This site on the Flavobacteriaceae tRNA threonylcarbamoyladenosine biosynthesis protein TsaE posed a mixed chemical problem. Nonpolar helix and strand residues lay beside polar loops and acidic side chains, so a binder had to cover greasy surface while satisfying the polar groups it shielded from water.

Target sequence: MELIYTEKELQKTANAILAEFSTNIFAFYAPMGAGKTTLIKALVKELGAVDEVSSPTFGLVNEYADTHGNPIAYHFDFYRLKDEMEALDFGLEDYFNVDAYIFMEWPEKIPSLLPDNVIAIKIEILDTTTRKISMV

Starting nanobody (VHH) sequence: QVQLVESGGGLVQAGGSLRLSCAASGSTRSFVKSGWYRQAPGKERELVAAILLGTGSTYYADSVKGRFTISRDNAKNTVYLQMNSLKPEDTAVYYCAADDLKLKKFYWGQGTQVTVSS

Predicted structure:
């Protein structure tokens, strides 16, 4: 699967990603400034998140909930992660088993902890407003 | 245990309409997505339409956009596919599907045949 999108197509692209894949665990490989966080926010909006609900435990994860307060997604940003032991210490592997979507930025910081069923998505910068996603 | 049962398939002339139904039995509380797939003989199974159950947002393949409409009735645990302006190229077995986030399982129905004659 390959998609090329602009900023105006961000929400439509998020919809297509969620429609296409039957897994809930996504890892985004992209350079700094590629729009990983912006795409993840569009994905959680498409899932029905009303607002960011919580202060992240340990500053590495944001929790999103639906209108009933049920968690529907977790957004991890591993950019500042020291090593994989820090991820184990905050219980990363337990999050892979919850009833929610998992979106990870900088998954190359935890290569040995990624589950087998992860969907790896690459984001390429084509120009100032245009991105390309593809499966790794 | 969840079962998906399709109905509404059949033979129709080109330009005609059909409405497919997918009734779910069992626990559906952890479904996050329902959709319709189709498989023509000798072709790969393809996604036709999906509905995200949290928001009601819909997705359509380009080949059916503007002709097909996915909808749901939460009270009946039923998802519909309204198919208008049918073409011979729409001839396939249509499968209902649902994604259960809690069980990490993707459910399939047994399929219903749609045949569009020219």
């Amino acid at each position: 699967m390959e998609l090329i999108y602009t900023e105006k197509e961000l929400q439509k692209t998020a919809n297509a990603i969620l429609a296409e894949f039957s897994t809930n665990i996504f890892a985004f490989y992209a350079p700094m400034g590629a729009g990983k966080t912006t795409l993840i926010k569009a994905l959680v909006k498409e899932l029905g998140a009303v607002d960011e609900v919580s202060s992240p435990t340990f500053g590495l994860v944001n929790e999103y909930a639906d209108t009933h307060g049920n968690p529907i997604a977790y957004h991890f940003d591993f950019y500042r992660l020291k090593d994989e032991m820090e991820a184990l210490d905050f219980g990363l592997e337990d999050y892979f088993n919850v009833d929610a979507y998992i979106f990870m930025e900088w998954p190359e910081k935890i290569p040995s902890l990624l589950p087998d069923n992860v969907i790896a998505i690459k984001i390429e910068i084509l120009d100032t407003t245009t991105r390309k996603i593809s499966m790794v | 245990q969840v079962q998906l049962v399709e109905s509404g398939g059949g033979l129709v002339q080109a330009g005609g309409s059909l409405r497919l139904s997918c009734a779910a039995s069992g626990s559906t509380r952890s479904f996050v997505k329902s959709g319709w797939y189709r498989q023509a003989p000798g072709k790969e199974r393809e996604l036709v339409a999906a509905i995200l159950l949290g928001t009601g947002s819909t997705y359509y393949a380009d080949s059916v956009k503007g002709r097909f409409t996915i909808s749901r009735d939460n009270a009946k645990n039923t998802v519909y596919l309204q198919m208008n302006s049918l073409k011979p190229e729409d001839t396939a077995v249509y499968y209902c599907a649902a994604d259960d986030l809690k069980l990490k399982k993707f459910y399939w129905g047994q399929g219903t045949q749609v045949t569009v004659s020219s």

All structures and effects on binding were computed rather than measured. Numbering is sequential along each chain, not by an antibody scheme, and residues belong to the binder unless marked as the target's. Each step mutated the parent sequence, the best design up to that point, and was compared with it.

## Step 1: V32→L

Scoring V32→L suggested much poorer predicted binding. In CDR1, V32 had rested against target Y101, whereas the leucine variant could not be placed reliably on the target. Leucine is also nonpolar but larger, so space here may be limited. Valine was retained.

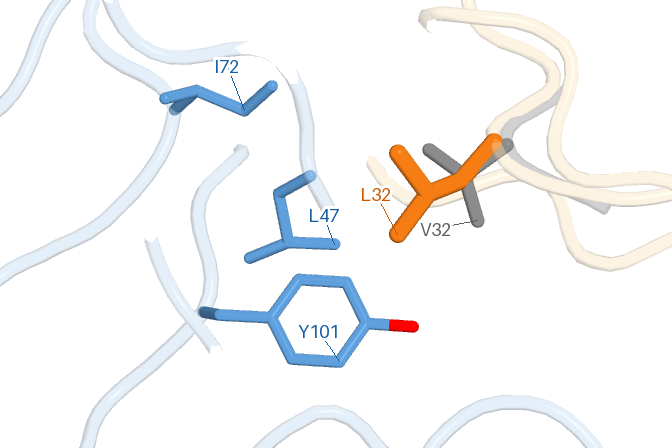
V32→L near target L47, I72 and Y101, with the old side chain gray, the new one orange and target residues blue. These views use one predicted model apiece and draw its polar contacts as dashes; a bond that most other predictions lack is treated as absent in the text.

## Step 2: F106→D

Under F106→D, predicted affinity hardly moved, and the parent sequence stood. The CDR3 phenylalanine had lain against target S22, which aspartate only grazed. The ring apparently contributed little in this setting.

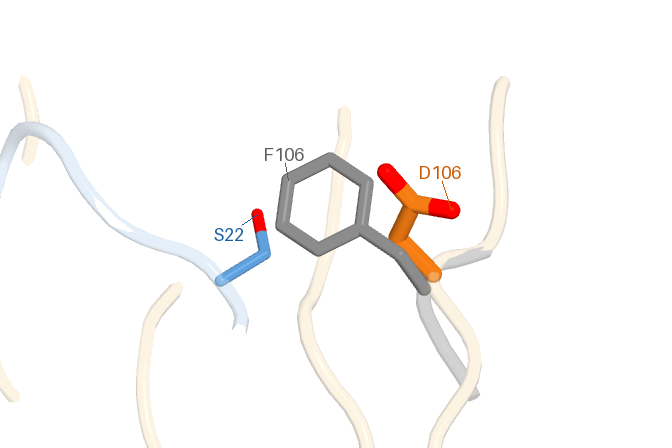
F106→D beside target S22.

## Step 3: D99→Y

With D99→Y, modelled binding came out far stronger, and the mutation was carried forward. The CDR3 aspartate had contacted target S22; tyrosine lay against target T23 and hydrogen-bonded to target N24. A neutral ring with a hydroxyl may cover this polar loop better than a short carboxylate, which is costly to strip of water.

Elsewhere, Y37 gained packing and a backbone hydrogen bond with target F21. K33 exchanged bonds to the target backbone at A19 and F21 for one at E20, and T55 lost its bond to target E46.

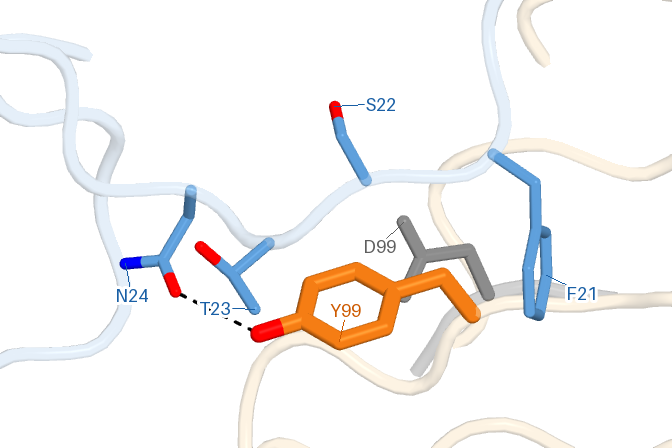
D99→Y along target F21, S22, T23 and N24.

## Step 4: K104→R and Y107→R

Scoring K104→R with Y107→R suggested poorer predicted binding, and neither was kept. In CDR3, K104 had hydrogen-bonded to the backbone of target V98; arginine bonded to that of target N97 and formed a salt bridge with target D99. Position 107 made no lasting contact either way. Y37 lost its hold on target F21, while K33 and T55 reverted to their starting hydrogen bonds. Neither mutation could be blamed individually.

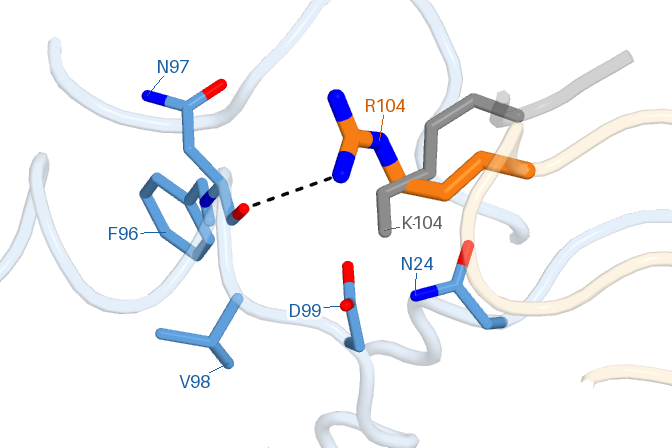
K104→R near target N24, N97, V98 and D99.

## Step 5: R29→S and F106→D

Under R29→S and F106→D, computed affinity moved upward, and both entered the parent sequence. F106 had by now spread across target F21, S22 and T23; aspartate replaced that packing with a hydrogen bond to target S22, a natural partner for a carboxylate. K33 returned from target E20 to target A19 and F21, and Y37 released target F21.

Position 29 in CDR1 had no stable contact before or after. Since F106→D alone had been neutral in an earlier background, the gain could reflect R29→S, the presence of Y99, or a combination.

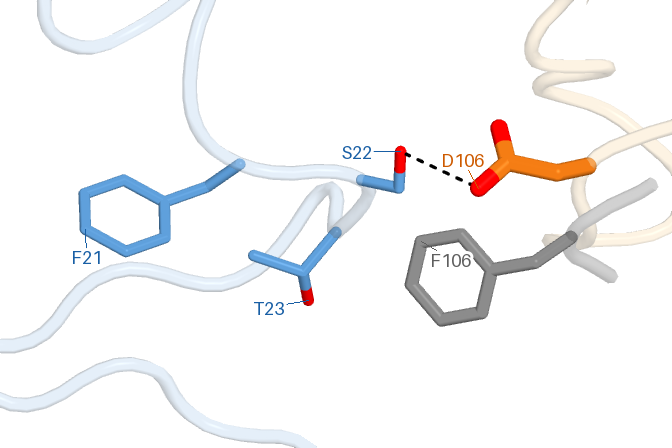
F106→D beside target F21, S22 and T23.

## Step 6: G54→E and Y59→F

With G54→E and Y59→F in CDR2, predicted binding came out about equal, so neither was adopted. F59 covered target A16 and A19 as tyrosine had, suggesting a dispensable hydroxyl. E54 pressed on target L47, which glycine had only brushed, and hydrogen-bonded to target T67. Repulsion from nearby target D66 may have offset these additions.

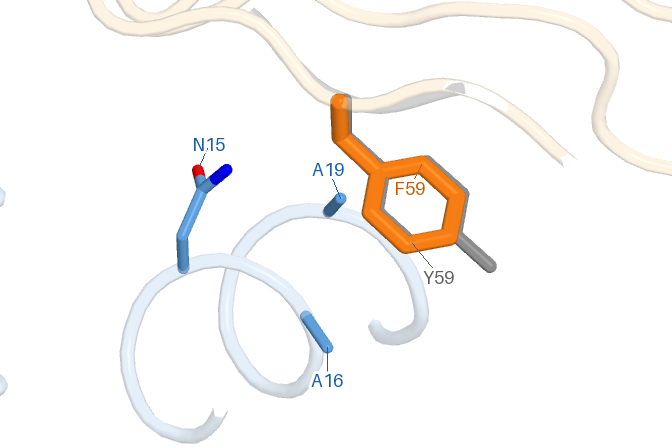
Y59→F over target N15, A16 and A19.

## Step 7: K33→I

Scoring K33→I pointed to much poorer predicted binding, and lysine stayed. This CDR1 residue had hydrogen-bonded to the backbone of target L18, A19 and F21. An isoleucine side chain cannot donate such bonds, which plausibly explains why no dependable arrangement of the complex emerged.

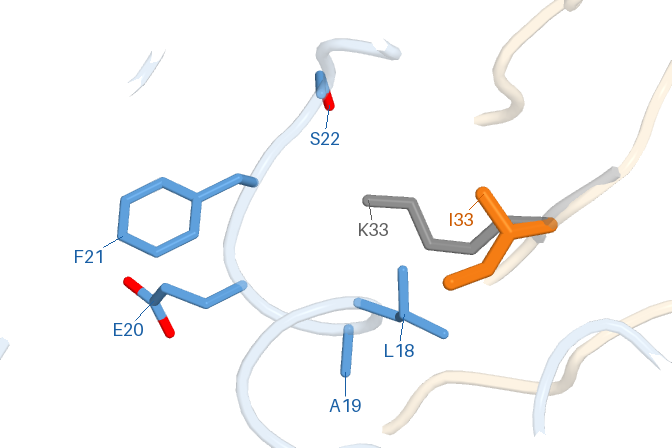
K33→I, laid onto the earlier design's pose, near target L18, A19, E20, F21 and S22.

## Step 8: K102→R

Under K102→R, expected affinity stayed essentially level, leaving the parent sequence in place. Both side chains leaned from CDR3 onto target D99, consistent with one long cation substituting for another beside an acid.

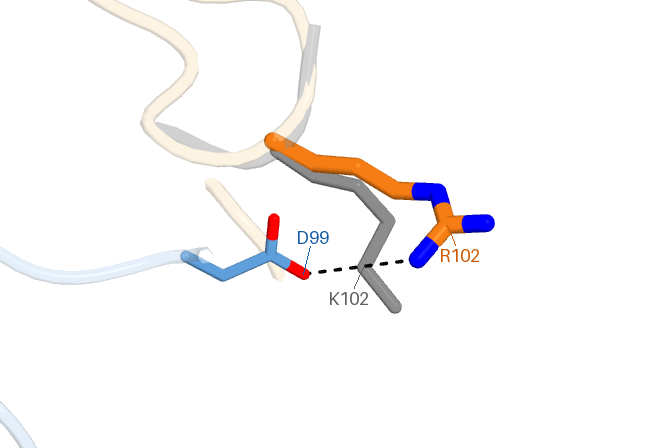
K102→R beside target D99.

## Step 9: L52→D and L101→M

With L52→D and L101→M, modelled binding came out far weaker, and both were dropped. L52 in CDR2 had nestled against target L18 and E46, whereas aspartate merely skimmed target L47. V32, K33 and T55 also lost contacts, although Y99 gained a hydrogen bond. In CDR3, M101 preserved leucine's packing against target N24, D99, A100 and Y101. Placing an acid near target E46 therefore seemed the likelier cause, but it was not isolated.

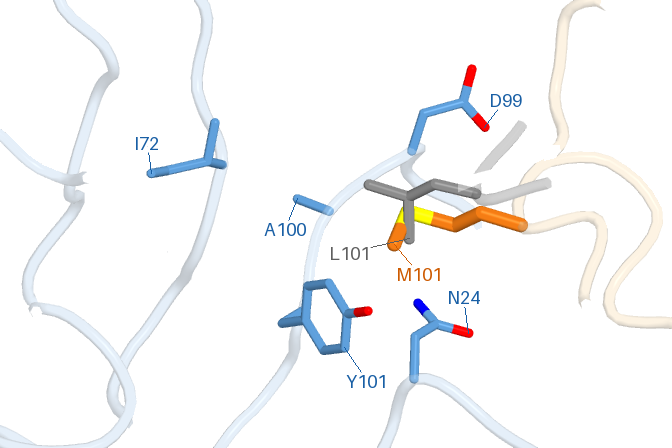
L101→M among target N24, I72, D99, A100 and Y101.

## Step 10: G56→E and K102→R

Scoring G56→E with K102→R suggested roughly unchanged predicted binding, and neither was kept. Position 56 in CDR2 made no persistent contact in either form. R102 added a salt bridge with target D99, and S57 a hydrogen bond to target N15. Such polar pairs compete with water and may have offered little net benefit.

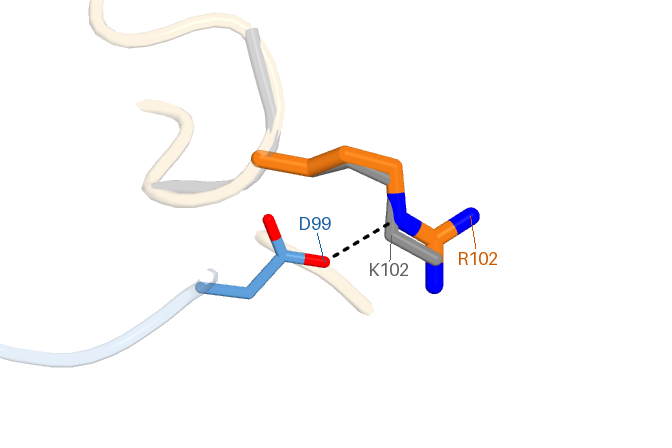
K102→R with target D99.

## Step 11: V32→A and Y59→H

Under V32→A and Y59→H, computed affinity scarcely moved, and the parent sequence remained. Alanine still reached target Y101. Histidine kept the packing on target A16 and A19 and added a hydrogen bond to target N15, while K33 lost its packing on target A19. Both positions appeared to tolerate smaller side chains, at least together.

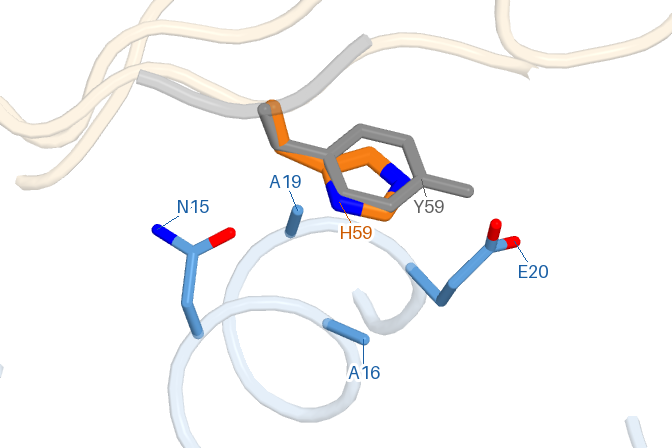
Y59→H near target N15, A16, A19 and E20.

## Step 12: S57→H and L101→R

With S57→H and L101→R, predicted binding came out much weaker, and both were discarded. In CDR2, H57 kept serine's hydrogen bond to target E46 and added packing. R101 gave up leucine's contact with target N24 and formed a salt bridge and backbone hydrogen bond with target D99, while K104 lost its own bridge to that acid. Arginine may have displaced an existing partner while bringing charge into a partly nonpolar patch, though histidine could also have contributed.

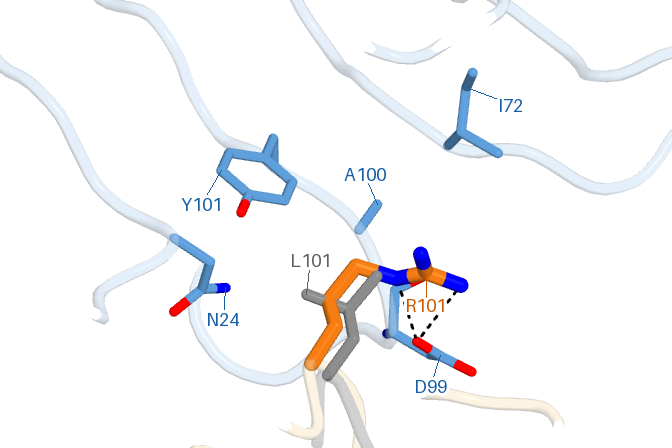
L101→R among target N24, I72, D99, A100 and Y101.

## Step 13: Y99→D

Scoring the reversion Y99→D suggested far poorer predicted binding, so tyrosine stayed. It had covered target S22 and T23 and bonded to the backbone of target N24. Aspartate reached only target S22, albeit with a hydrogen bond, and K104 lost its salt bridge. This again implied that reach along the loop mattered.

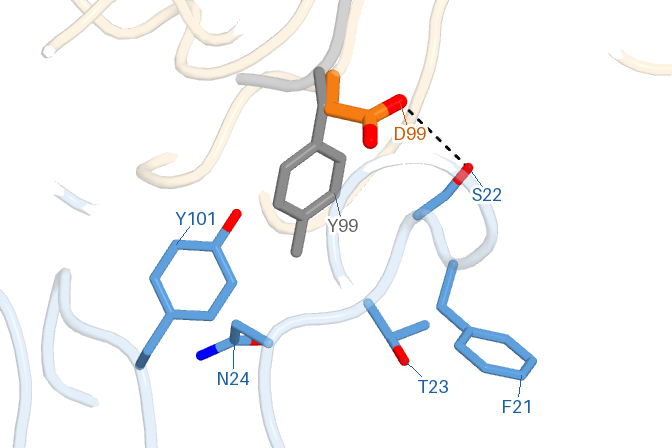
Y99→D near target F21, S22, T23, N24 and Y101.

## Step 14: T58→S

Under T58→S, modelled affinity held about steady, and threonine was retained. Both CDR2 residues made only glancing contact with target N15, so the missing methyl group probably had little to do at the interface.

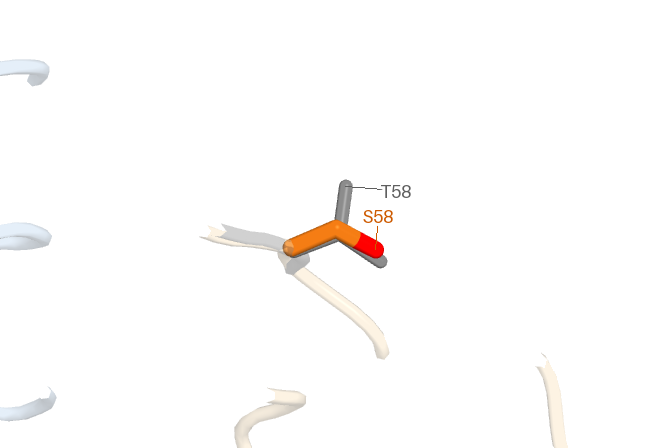
T58→S, with no target residue close enough to be drawn.

## Step 15: V32→F

With V32→F, computed binding came out far weaker, and the mutation was rejected. Phenylalanine still met target Y101, but T55 lost its bond to the backbone of target E46 as S57 gained one to target N15. Given the leucine and alanine results, excess bulk was the likely problem.

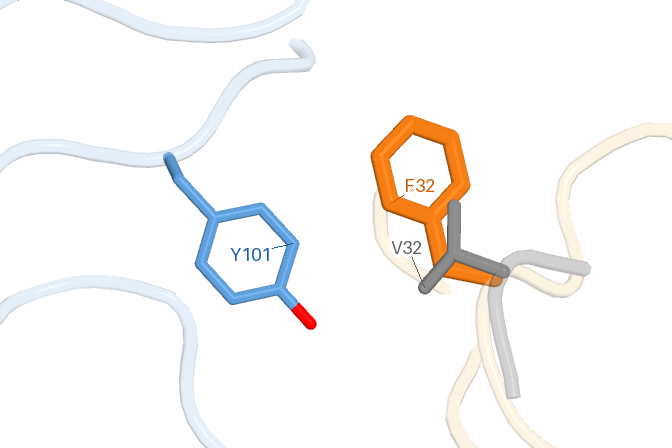
V32→F against target Y101.

## Step 16: L52→W

Scoring L52→W suggested much poorer predicted binding, and leucine remained. Tryptophan kept contact with target L18 and reached target L47 and Y101, but left target E46. T55 lost its backbone bond there, and K33 its packing on target A19. The large ring may have pushed these neighbours out of position.

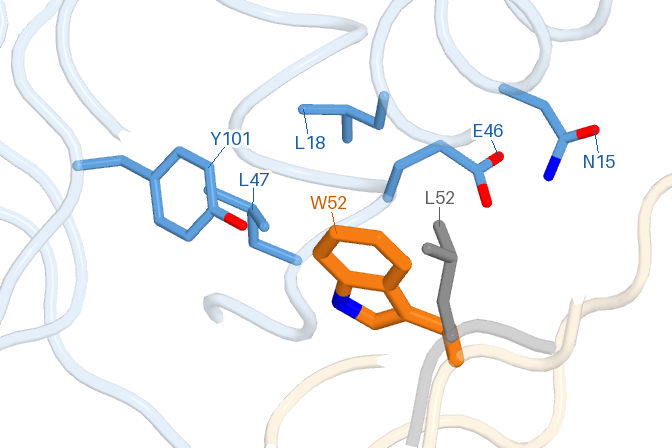
L52→W among target N15, L18, E46, L47 and Y101.

## Step 17: L52→D and Y99→R

Under L52→D and Y99→R, predicted affinity moved sharply downward, and neither was kept. L52 had packed against target L18 and E46, and Y99 along target S22 to N24. The variant's placement was too uncertain for new contacts to explain the loss, although L52→D had also featured in the large drop at step 9.

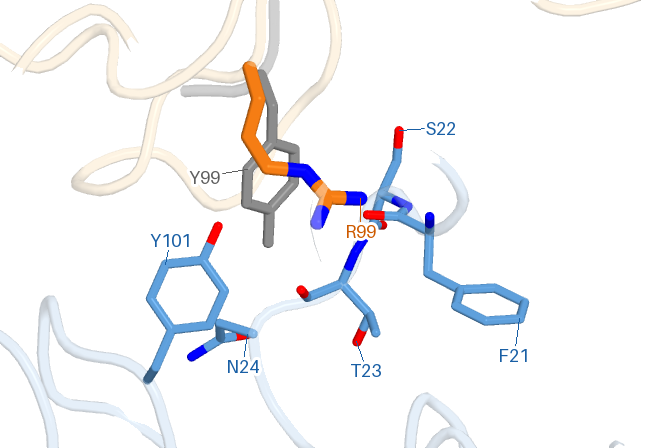
Y99→R, laid onto the earlier design's pose, near target F21, S22, T23, N24 and Y101.

## The resulting design and the target's preferences

The best design came from step 5 and carried R29→S, D99→Y and F106→D. Its interface was confidently modelled, and its predicted binding far exceeded that of the start.

Final sequence: QVQLVESGGGLVQAGGSLRLSCAASGSTSSFVKSGWYRQAPGKERELVAAILLGTGSTYYADSVKGRFTISRDNAKNTVYLQMNSLKPEDTAVYYCAAYDLKLKKDYWGQGTQVTVSS

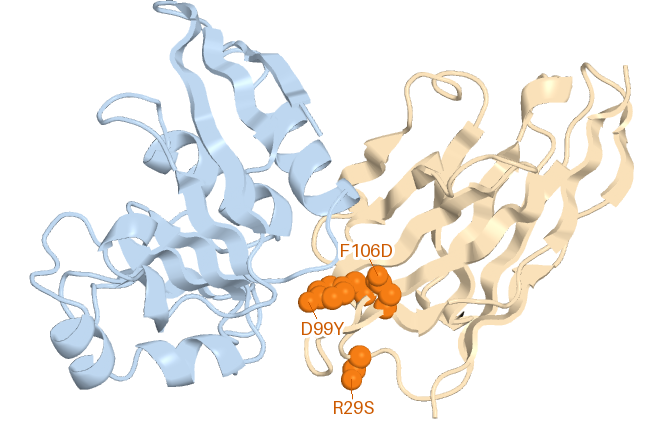
The final complex, with the target pale blue, the binder pale orange and side chains that differ from the start as orange spheres.

The predictions favored a binder that hydrogen-bonds to the target's backbone, using lysine at 33 for target L18, A19 and F21, and tyrosine at 99 for the loop from target S22 to N24. They also favored closely fitted nonpolar side chains: a small one at 32 against target Y101, leucine at 52 against target L18 and, less certainly, leucine at 101. In support, T55 and S57 engaged target E46, a ring at 59 covered target A16 and A19, cations at 102 and 104 met target D99, and D106 bonded to target S22.

The changes to avoid, on these predictions, were added bulk at 32 or 52, loss of the amine at 33, aspartate at 99 and, judging only from paired mutations, an acid at 52 or arginine at 101. Variants with new arginine salt bridges to target D99 brought no predicted gain.